# Substitutions in a minibinder against an IclR family regulator

The target was an IclR family transcriptional regulator from Actinomycetes, possibly a single domain of it.

Target sequence: MADGNNRGRTVERALDIVDYVSTVRSPVKLSQISRETGLHLATTQRLATTLVQRGYLRATDVGYTVGPSVLSLARAFTLQDRLSVVSFPVLQGLTDATGLTSSIYVRTGNTRVLTCRVEAPHPMRYQLPIGHRLELTRGSGKVLLAFLPAADYEEALAGFSTQTLADGREQTPADLEREVESIRRQGFYLSVSERHHGAVSLAAPIRTPEGDVSGAVNIVAHDDTLSGDEMMKLRPQLMSAARSISEQM

Starting binder sequence: SDELDELSDRLFERFFQAFREFIRRQVINALAAGASLEKIAEILELYQGMLNIKPAYYEWRGITEEFGD

Predicted complex (target, then binder):
């Protein structure tokens, strides 16, 4: 009988490799994968070989890239993800009403993934691609962080130390905890210049019938277009969208 | 030149806006027809297949300031 604990750790390590390789544009050498994942070189090589055999990596003369199996997974997710499907028409209405790009983020471990977006008619030029992975401790991610179960919350903050926001503000663990408590009480979060200087966003949780938070909906603008105070005036539209999506879950 | 880049950006944005409006209309028409969630998912897949073309365009233009929260 296989050791379930060893298989669990092995699976996590293999996924860490795929996750890291997916963040680099160019082929990644085995030694770089080993360094960035914290795995010994021999372990990295063995896992990478298996990942190549299964199509999640591709080996080239100059390193590893993600493999073709990920295309099948991405398509399957889009067709199967009820949250994205339910959200899409609601996001369209939110964007129509506010003139702002609207998005869905979903927690995955200690990160969030951008899974659905409706572009504003007059959007900013460059925006994050669908599938982009971000931290929970900045910006709209804090809505997901705030509603984690206690054990998951403690794990997500393990190793968190004072962070510098995009406008230079310092945010200590105590500052973050106060923000989290405020989000829990009020049910939304206004973010100003946390990940990118000038980014203004308003976010709210999406809840299952059981009360669990399954995702977050946000709207975003540049502060040249809309100040934090002006964004707050759009809270009714955001909260209505969050309720509408939640009711359809 | 800057003038050619601005023309290119305008042409790209016009294309992307037309595509976005086409998709918006498909969602509206589908909802009015009582379409299933499966039909909405198909429209979403079509939209998402083109959504990342915009970050790709601006990366090609050398504009990669990631904006988002």

All structures and binding outcomes described here were predicted by computation, and none was measured.

## 1. Ile23Val/Leu37Pro/Glu65Phe/Glu66Val

Predicted binding of the Ile23Val/Leu37Pro/Glu65Phe/Glu66Val design was far weaker than that of its parent, the starting sequence. Binder Ile23 and Leu37 had rested against target Phe88 and Val85, respectively, while binder Glu66 had contacted target Tyr126, Leu128 and His196. The new design could not be placed reliably on the target. Proline may have disrupted the binder's second helix, but no substitution was tested alone.

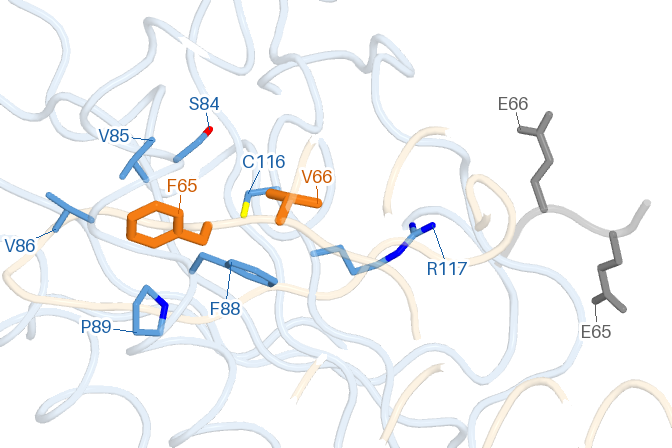
Glu66Val and Glu65Phe are overlaid on the parent pose, with old side chains gray, new ones orange and target residues, including Val85, Phe88 and Arg117, blue. Only one of the repeated predictions is pictured each time, with dashes for its possible hydrogen bonds; some don't hold up in repeat predictions, and the text doesn't count them.

## 2. Tyr47Phe

According to the model, Tyr47Phe likely had little effect on binding. In the binder's second helix, Tyr47 had lain against target Phe88 and Val118 and hydrogen-bonded to the Glu119 backbone. Phenylalanine, which lacks the hydroxyl, kept no consistent contact, suggesting that these interactions were dispensable. The parent sequence was retained.

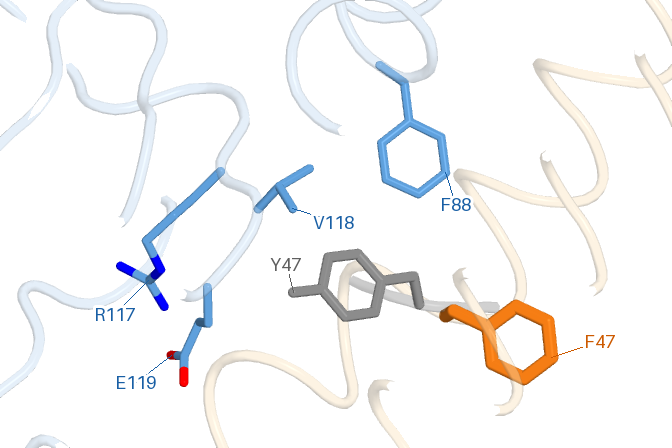
Tyr47Phe is shown with target Phe88, Arg117, Val118 and Glu119.

## 3. Gln48His

In the presence of Gln48His, modelled binding appeared unaffected. This second-helix position traded hydrogen bonds to target Thr78 and the Thr115 backbone for contact with Ile130, and binder Lys54 gained a salt bridge to target Glu119. The gains may have offset the losses, and the substitution was not kept.

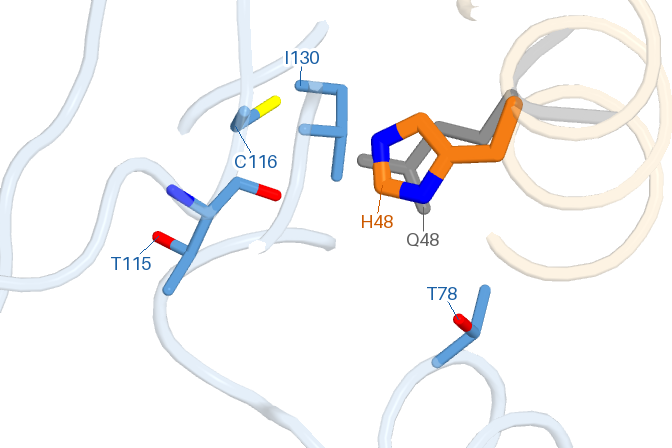
Gln48His is shown with target Thr78, Thr115, Cys116 and Ile130.

## 4. Glu59Tyr

With Glu59Tyr, the design ranked far below the parent sequence in predicted binding. Glu59, late in the binder's second helix, had formed a salt bridge with target Arg25 and hydrogen-bonded to target Tyr126 while lying against it. No reliable binding arrangement emerged with tyrosine, so either the lost charge or the added bulk could have been responsible.

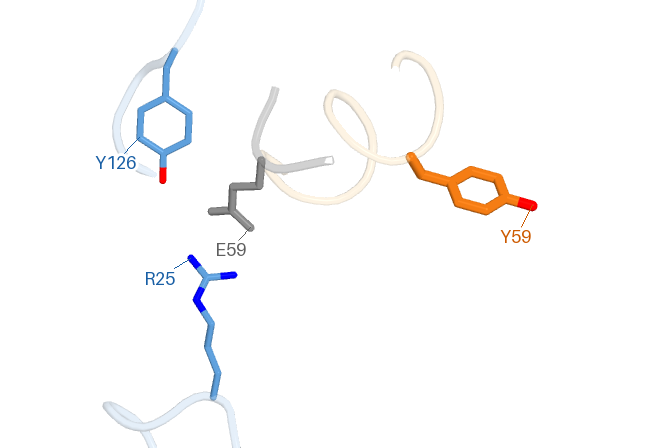
Glu59Tyr is overlaid on the parent pose beside target Arg25 and Tyr126.

## 5. Glu59Leu

With Glu59Leu, computed binding weakened sharply, and the binder's placement was again uncertain. Leucine is closer to glutamate in size but can neither pair with target Arg25 nor hydrogen-bond to Tyr126 through its side chain. This pointed to lost polar interactions more than to crowding.

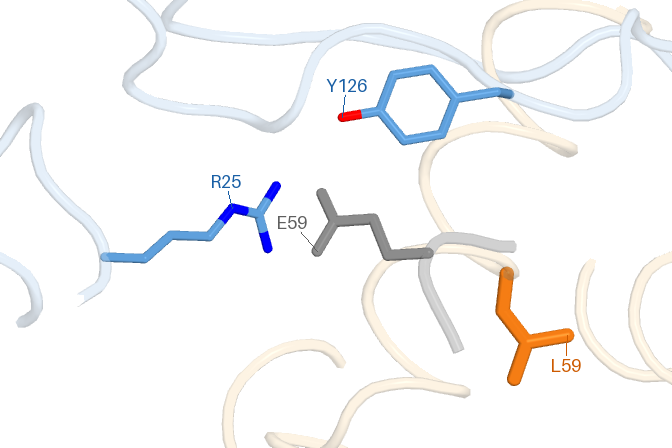
Glu59Leu is overlaid on the parent pose beside target Arg25 and Tyr126.

## 6. Arg20Glu

As a result of Arg20Glu, predicted affinity decreased. Arg20, in the binder's first helix, had lain along target Glu119 and Pro121 and hydrogen-bonded to the Glu119 backbone. Glutamate lost these contacts and brought a negative charge close to Glu119, which probably repelled it. Binder Lys54 gained a salt bridge to the same target residue, while binder Asn52 lost its packing against target Ile130.

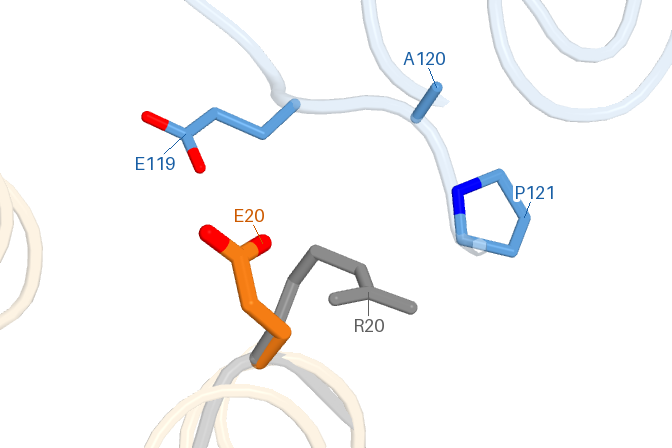
Arg20Glu is shown with target Glu119, Ala120 and Pro121.

## 7. Glu59Ile

The Glu59Ile design was predicted to bind far more weakly than the parent sequence, and it gave no dependable complex. Isoleucine suits helices less well than leucine, but the simpler explanation was shared by all three replacements: each removed the carboxylate that engaged target Arg25 and Tyr126.

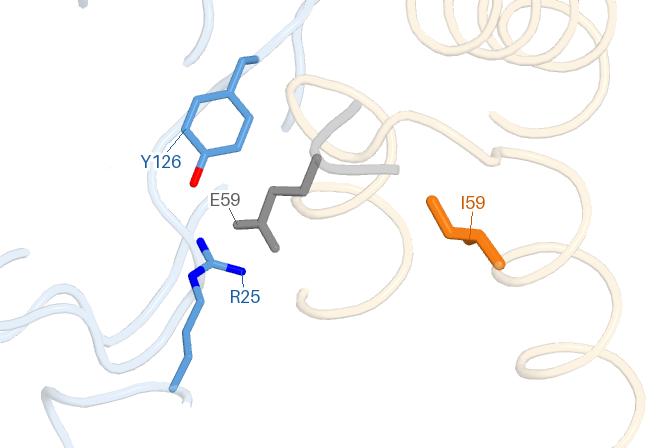
Glu59Ile is overlaid on the parent pose beside target Arg25 and Tyr126.

## 8. Ala41Tyr/Leu51Met/Pro55Trp/Asp69Tyr

The model indicated that Ala41Tyr/Leu51Met/Pro55Trp/Asp69Tyr likely diminished binding greatly. The binder's terminal Asp69 had hydrogen-bonded to target Ser140, Ser191 and Ser201, a polar cluster well suited to a small carboxylate. Tyrosine lay instead against target Tyr126, Leu128 and Val220.

In the second helix, Tyr41 met target Thr78 in place of Val85, Met51 kept only target Glu119, and Trp55 met target Arg125 in place of Tyr126 and Pro129. The whole binder shifted, and its first helix exchanged several contacts. Added bulk and the lost serine bonds were both plausible causes.

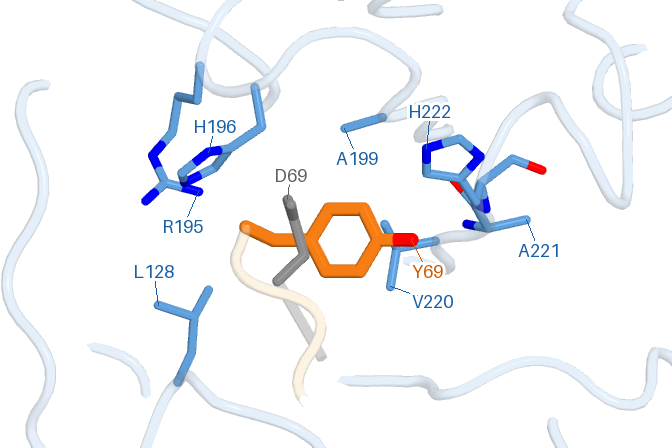
Asp69Tyr is shown with the parent overlaid on the new pose, near target Leu128, Arg195, His196 and Val220.

## 9. Lys54Asn

With Lys54Asn present, predicted binding appeared unchanged. Lys54, in the binder's second helix, had hydrogen-bonded to the backbone of target Met124 and touched Arg125. Asparagine bonded to the backbone of target Arg125 and Gln127 instead, apparently an equivalent hold on the same loop. Lysine was retained.

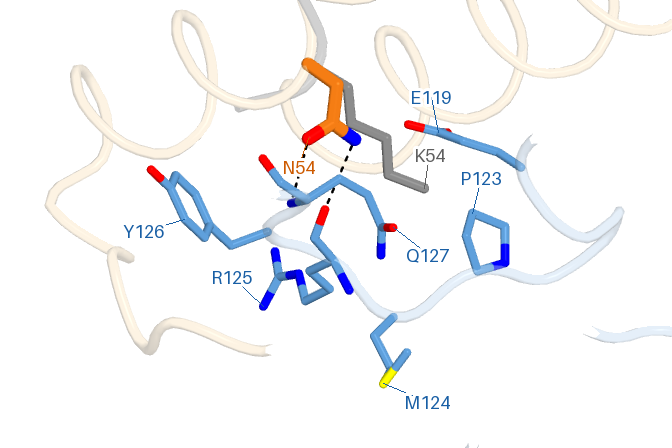
Lys54Asn is shown with target Met124, Arg125, Tyr126 and Gln127.

## 10. Pro55Asp

With Pro55Asp, the design ranked far above the parent sequence in predicted binding. Binder Pro55 had sat against target Tyr126 and Pro129, whereas aspartate only grazed these residues and nearby Arg117, Gln127 and Ile130. Contacts shifted elsewhere, including a new salt bridge from binder Glu13 to target Arg125.

The direct contacts did not explain so large a gain. Removing proline may have relieved strain in the second helix, and a negative charge may have suited the neighborhood of target Arg117. This design became the parent sequence.

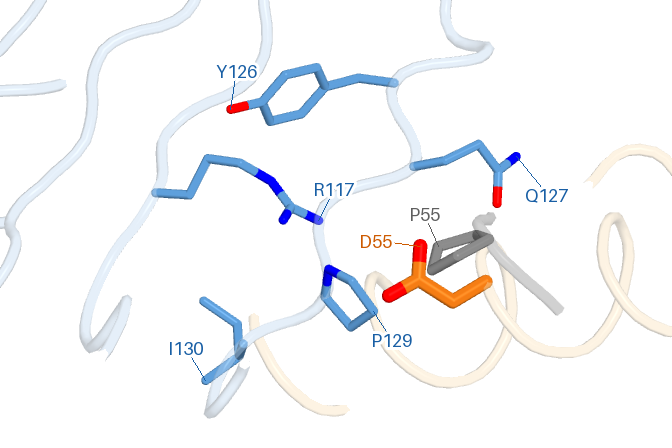
Pro55Asp is shown with target Arg117, Tyr126, Gln127, Pro129 and Ile130.

## 11. Arg24Tyr/Ala41Thr/Asp55Glu/Asp69Tyr

With Arg24Tyr/Ala41Thr/Asp55Glu/Asp69Tyr, modelled binding weakened greatly. Binder position 24, in the first helix, lost its salt bridge to target Asp96, and Tyr69 left the target's serine cluster for Tyr105, Leu128 and Val220. Binder Thr41 exchanged target Val85 for Thr78, while Glu55 made only glancing contact. Both designs carrying Asp69Tyr had now fared poorly, which implicated that substitution without isolating it.

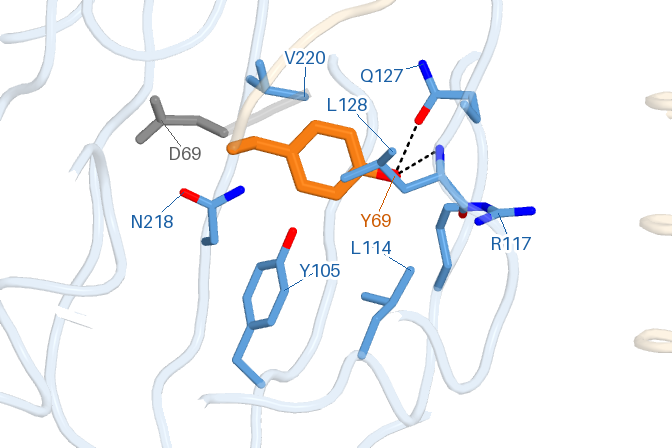
Asp69Tyr is shown with target residues including Tyr105, Leu128 and Val220.

## 12. Glu66Pro

As a result of Glu66Pro, computed affinity increased. In the parent sequence, Glu66 of the binder's tail had formed a salt bridge with target Arg195 and hydrogen bonds with His132 and His196. Proline instead nestled against target Tyr126, Gln127 and Leu128, with its backbone bonded to Arg195. Its ring may have fitted this surface while holding the flexible tail in a useful shape. The substitution was carried forward alongside Pro55Asp.

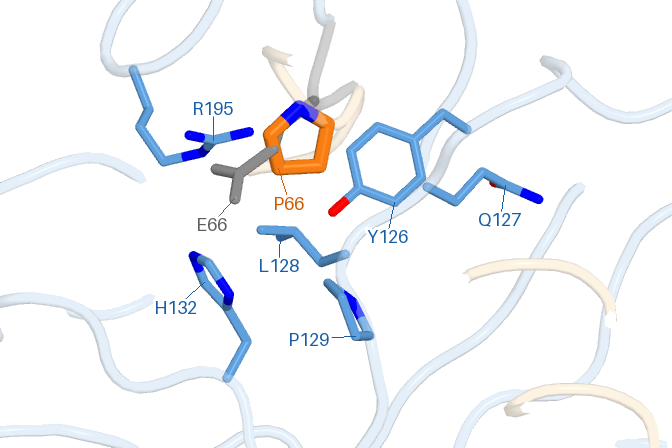
Glu66Pro is shown with target Tyr126, Gln127, Leu128, His132 and Arg195.

## 13. Arg24Leu/Ile40Val/Glu45Lys/Asp55Lys

For Arg24Leu/Ile40Val/Glu45Lys/Asp55Lys, predicted binding was far weaker than that of the parent sequence, and no trustworthy placement was found. Binder Arg24, Glu45 and Asp55 had been paired with target Asp96, Arg75 and Arg117, respectively. The substitutions removed the first charge, reversed the other two and shortened a side chain touching target Val85 and Pro89. Lost charge complementarity was a likely cause, though the individual effects could not be separated.

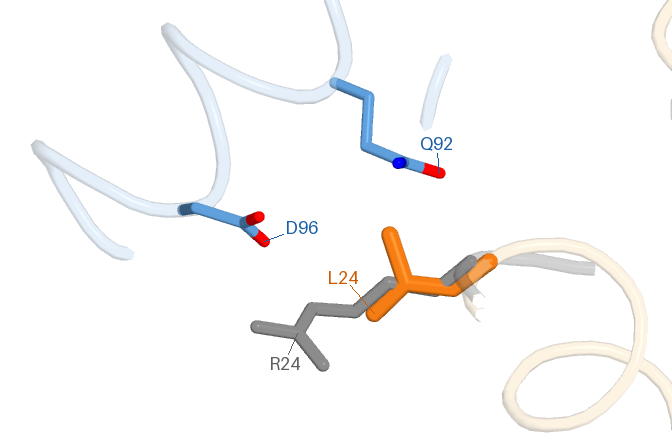
Arg24Leu is overlaid on the parent pose beside target Gln92 and Asp96.

## 14. Arg24His/Tyr47Met/Thr64Val/Phe67Glu

By the model's account, Arg24His/Tyr47Met/Thr64Val/Phe67Glu likely diminished binding severely. Phe67, in the binder's tail, had occupied a pocket lined by target Met124, His196, Ala199, Val220, Ala221 and His222, with backbone hydrogen bonds to Tyr126 and Leu128. Glutamate retained only contact with His196.

Binder His24 offered target Asp96 a hydrogen bond in place of a salt bridge, Met47 kept only target Phe88, and Val64 made no lasting contact. Losing the aromatic ring from a largely nonpolar pocket seemed the likeliest cause, but was not tested alone.

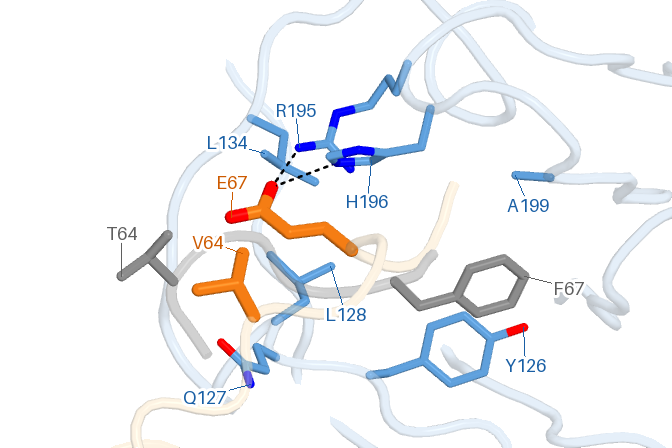
Phe67Glu and Thr64Val are shown with target Tyr126, Leu128, His196 and Ala199.

## 15. Leu4Glu/Leu11Ile/Gln17Asp/Ile63Phe

In the presence of Leu4Glu/Leu11Ile/Gln17Asp/Ile63Phe, predicted binding appeared enhanced. Binder positions 4 and 11, in the first helix, made no consistent target contact before or after, and Asp17 gave up a hydrogen bond to the backbone of target Pro121. In the tail, Phe63 lay against target Arg125 and Tyr126, as isoleucine had. An aromatic ring may have suited those flat side chains better, but the contacts did not clearly explain the gain. All four substitutions entered the parent sequence.

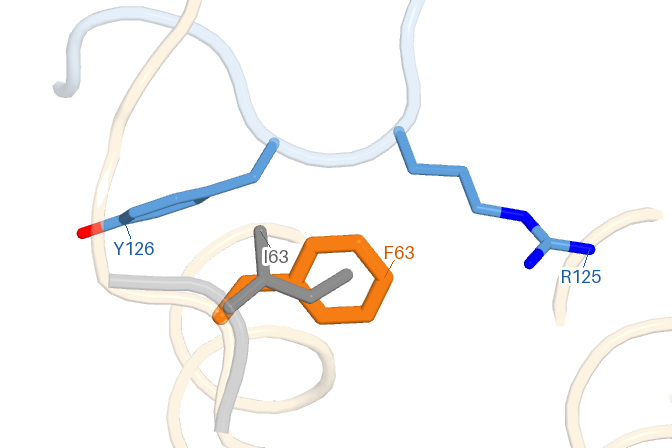
Ile63Phe is shown with target Arg125 and Tyr126.

## 16. Glu65Gln

With Glu65Gln, the design likely ranked alongside the parent sequence in predicted binding. Both side chains at this tail position only brushed target Tyr126 and His196, so the charge probably mattered little. The substitution was not kept.

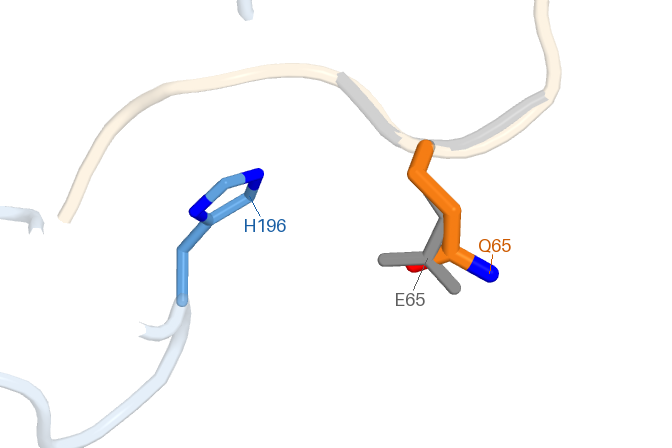
Glu65Gln is shown with target His196.

## The resulting binder and what the predictions favored

Design 15 was the best overall and was predicted to bind far better than the starting sequence, with a confidently modelled interface. It carried Leu4Glu/Leu11Ile/Gln17Asp/Pro55Asp/Ile63Phe/Glu66Pro.

Final binder sequence: SDEEDELSDRIFERFFDAFREFIRRQVINALAAGASLEKIAEILELYQGMLNIKDAYYEWRGFTEPFGD

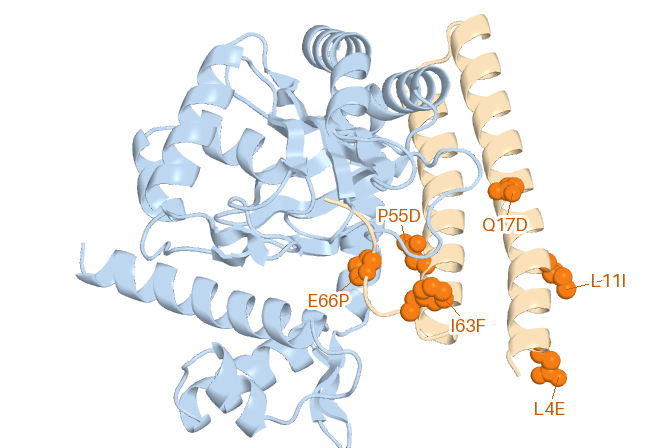
The final complex is shown with the target pale blue, the binder pale orange and side chains that differ from the start as orange spheres.

The predictions favored helices whose charges complemented the target. The clearest evidence supported binder Glu59 facing target Arg25 and Tyr126, Asp55 in place of proline near target Arg117, and Arg20 beside target Glu119. Binder Arg24 and Glu45, paired with target Asp96 and Arg75, had support only from combined substitutions. Nonpolar binder residues Val27, Leu37, Ile40 and Leu44 covered the target's Val85, Phe88 and Pro89 patch, though none was tested alone.

In the binder's tail, the predictions favored Pro66 against target Tyr126 to Leu128. Less directly, they supported an aromatic Phe67 in its pocket and a small, acidic Asp69 among the target's serines. Binder positions 47, 48, 54 and 65 each tolerated a replacement. The changes to avoid, on these predictions, were hydrophobic or aromatic residues at 59, an acid at 20 and proline within the second helix, and probably also lysine at 45 or 55, an acid at 67 and a bulky ring at 69.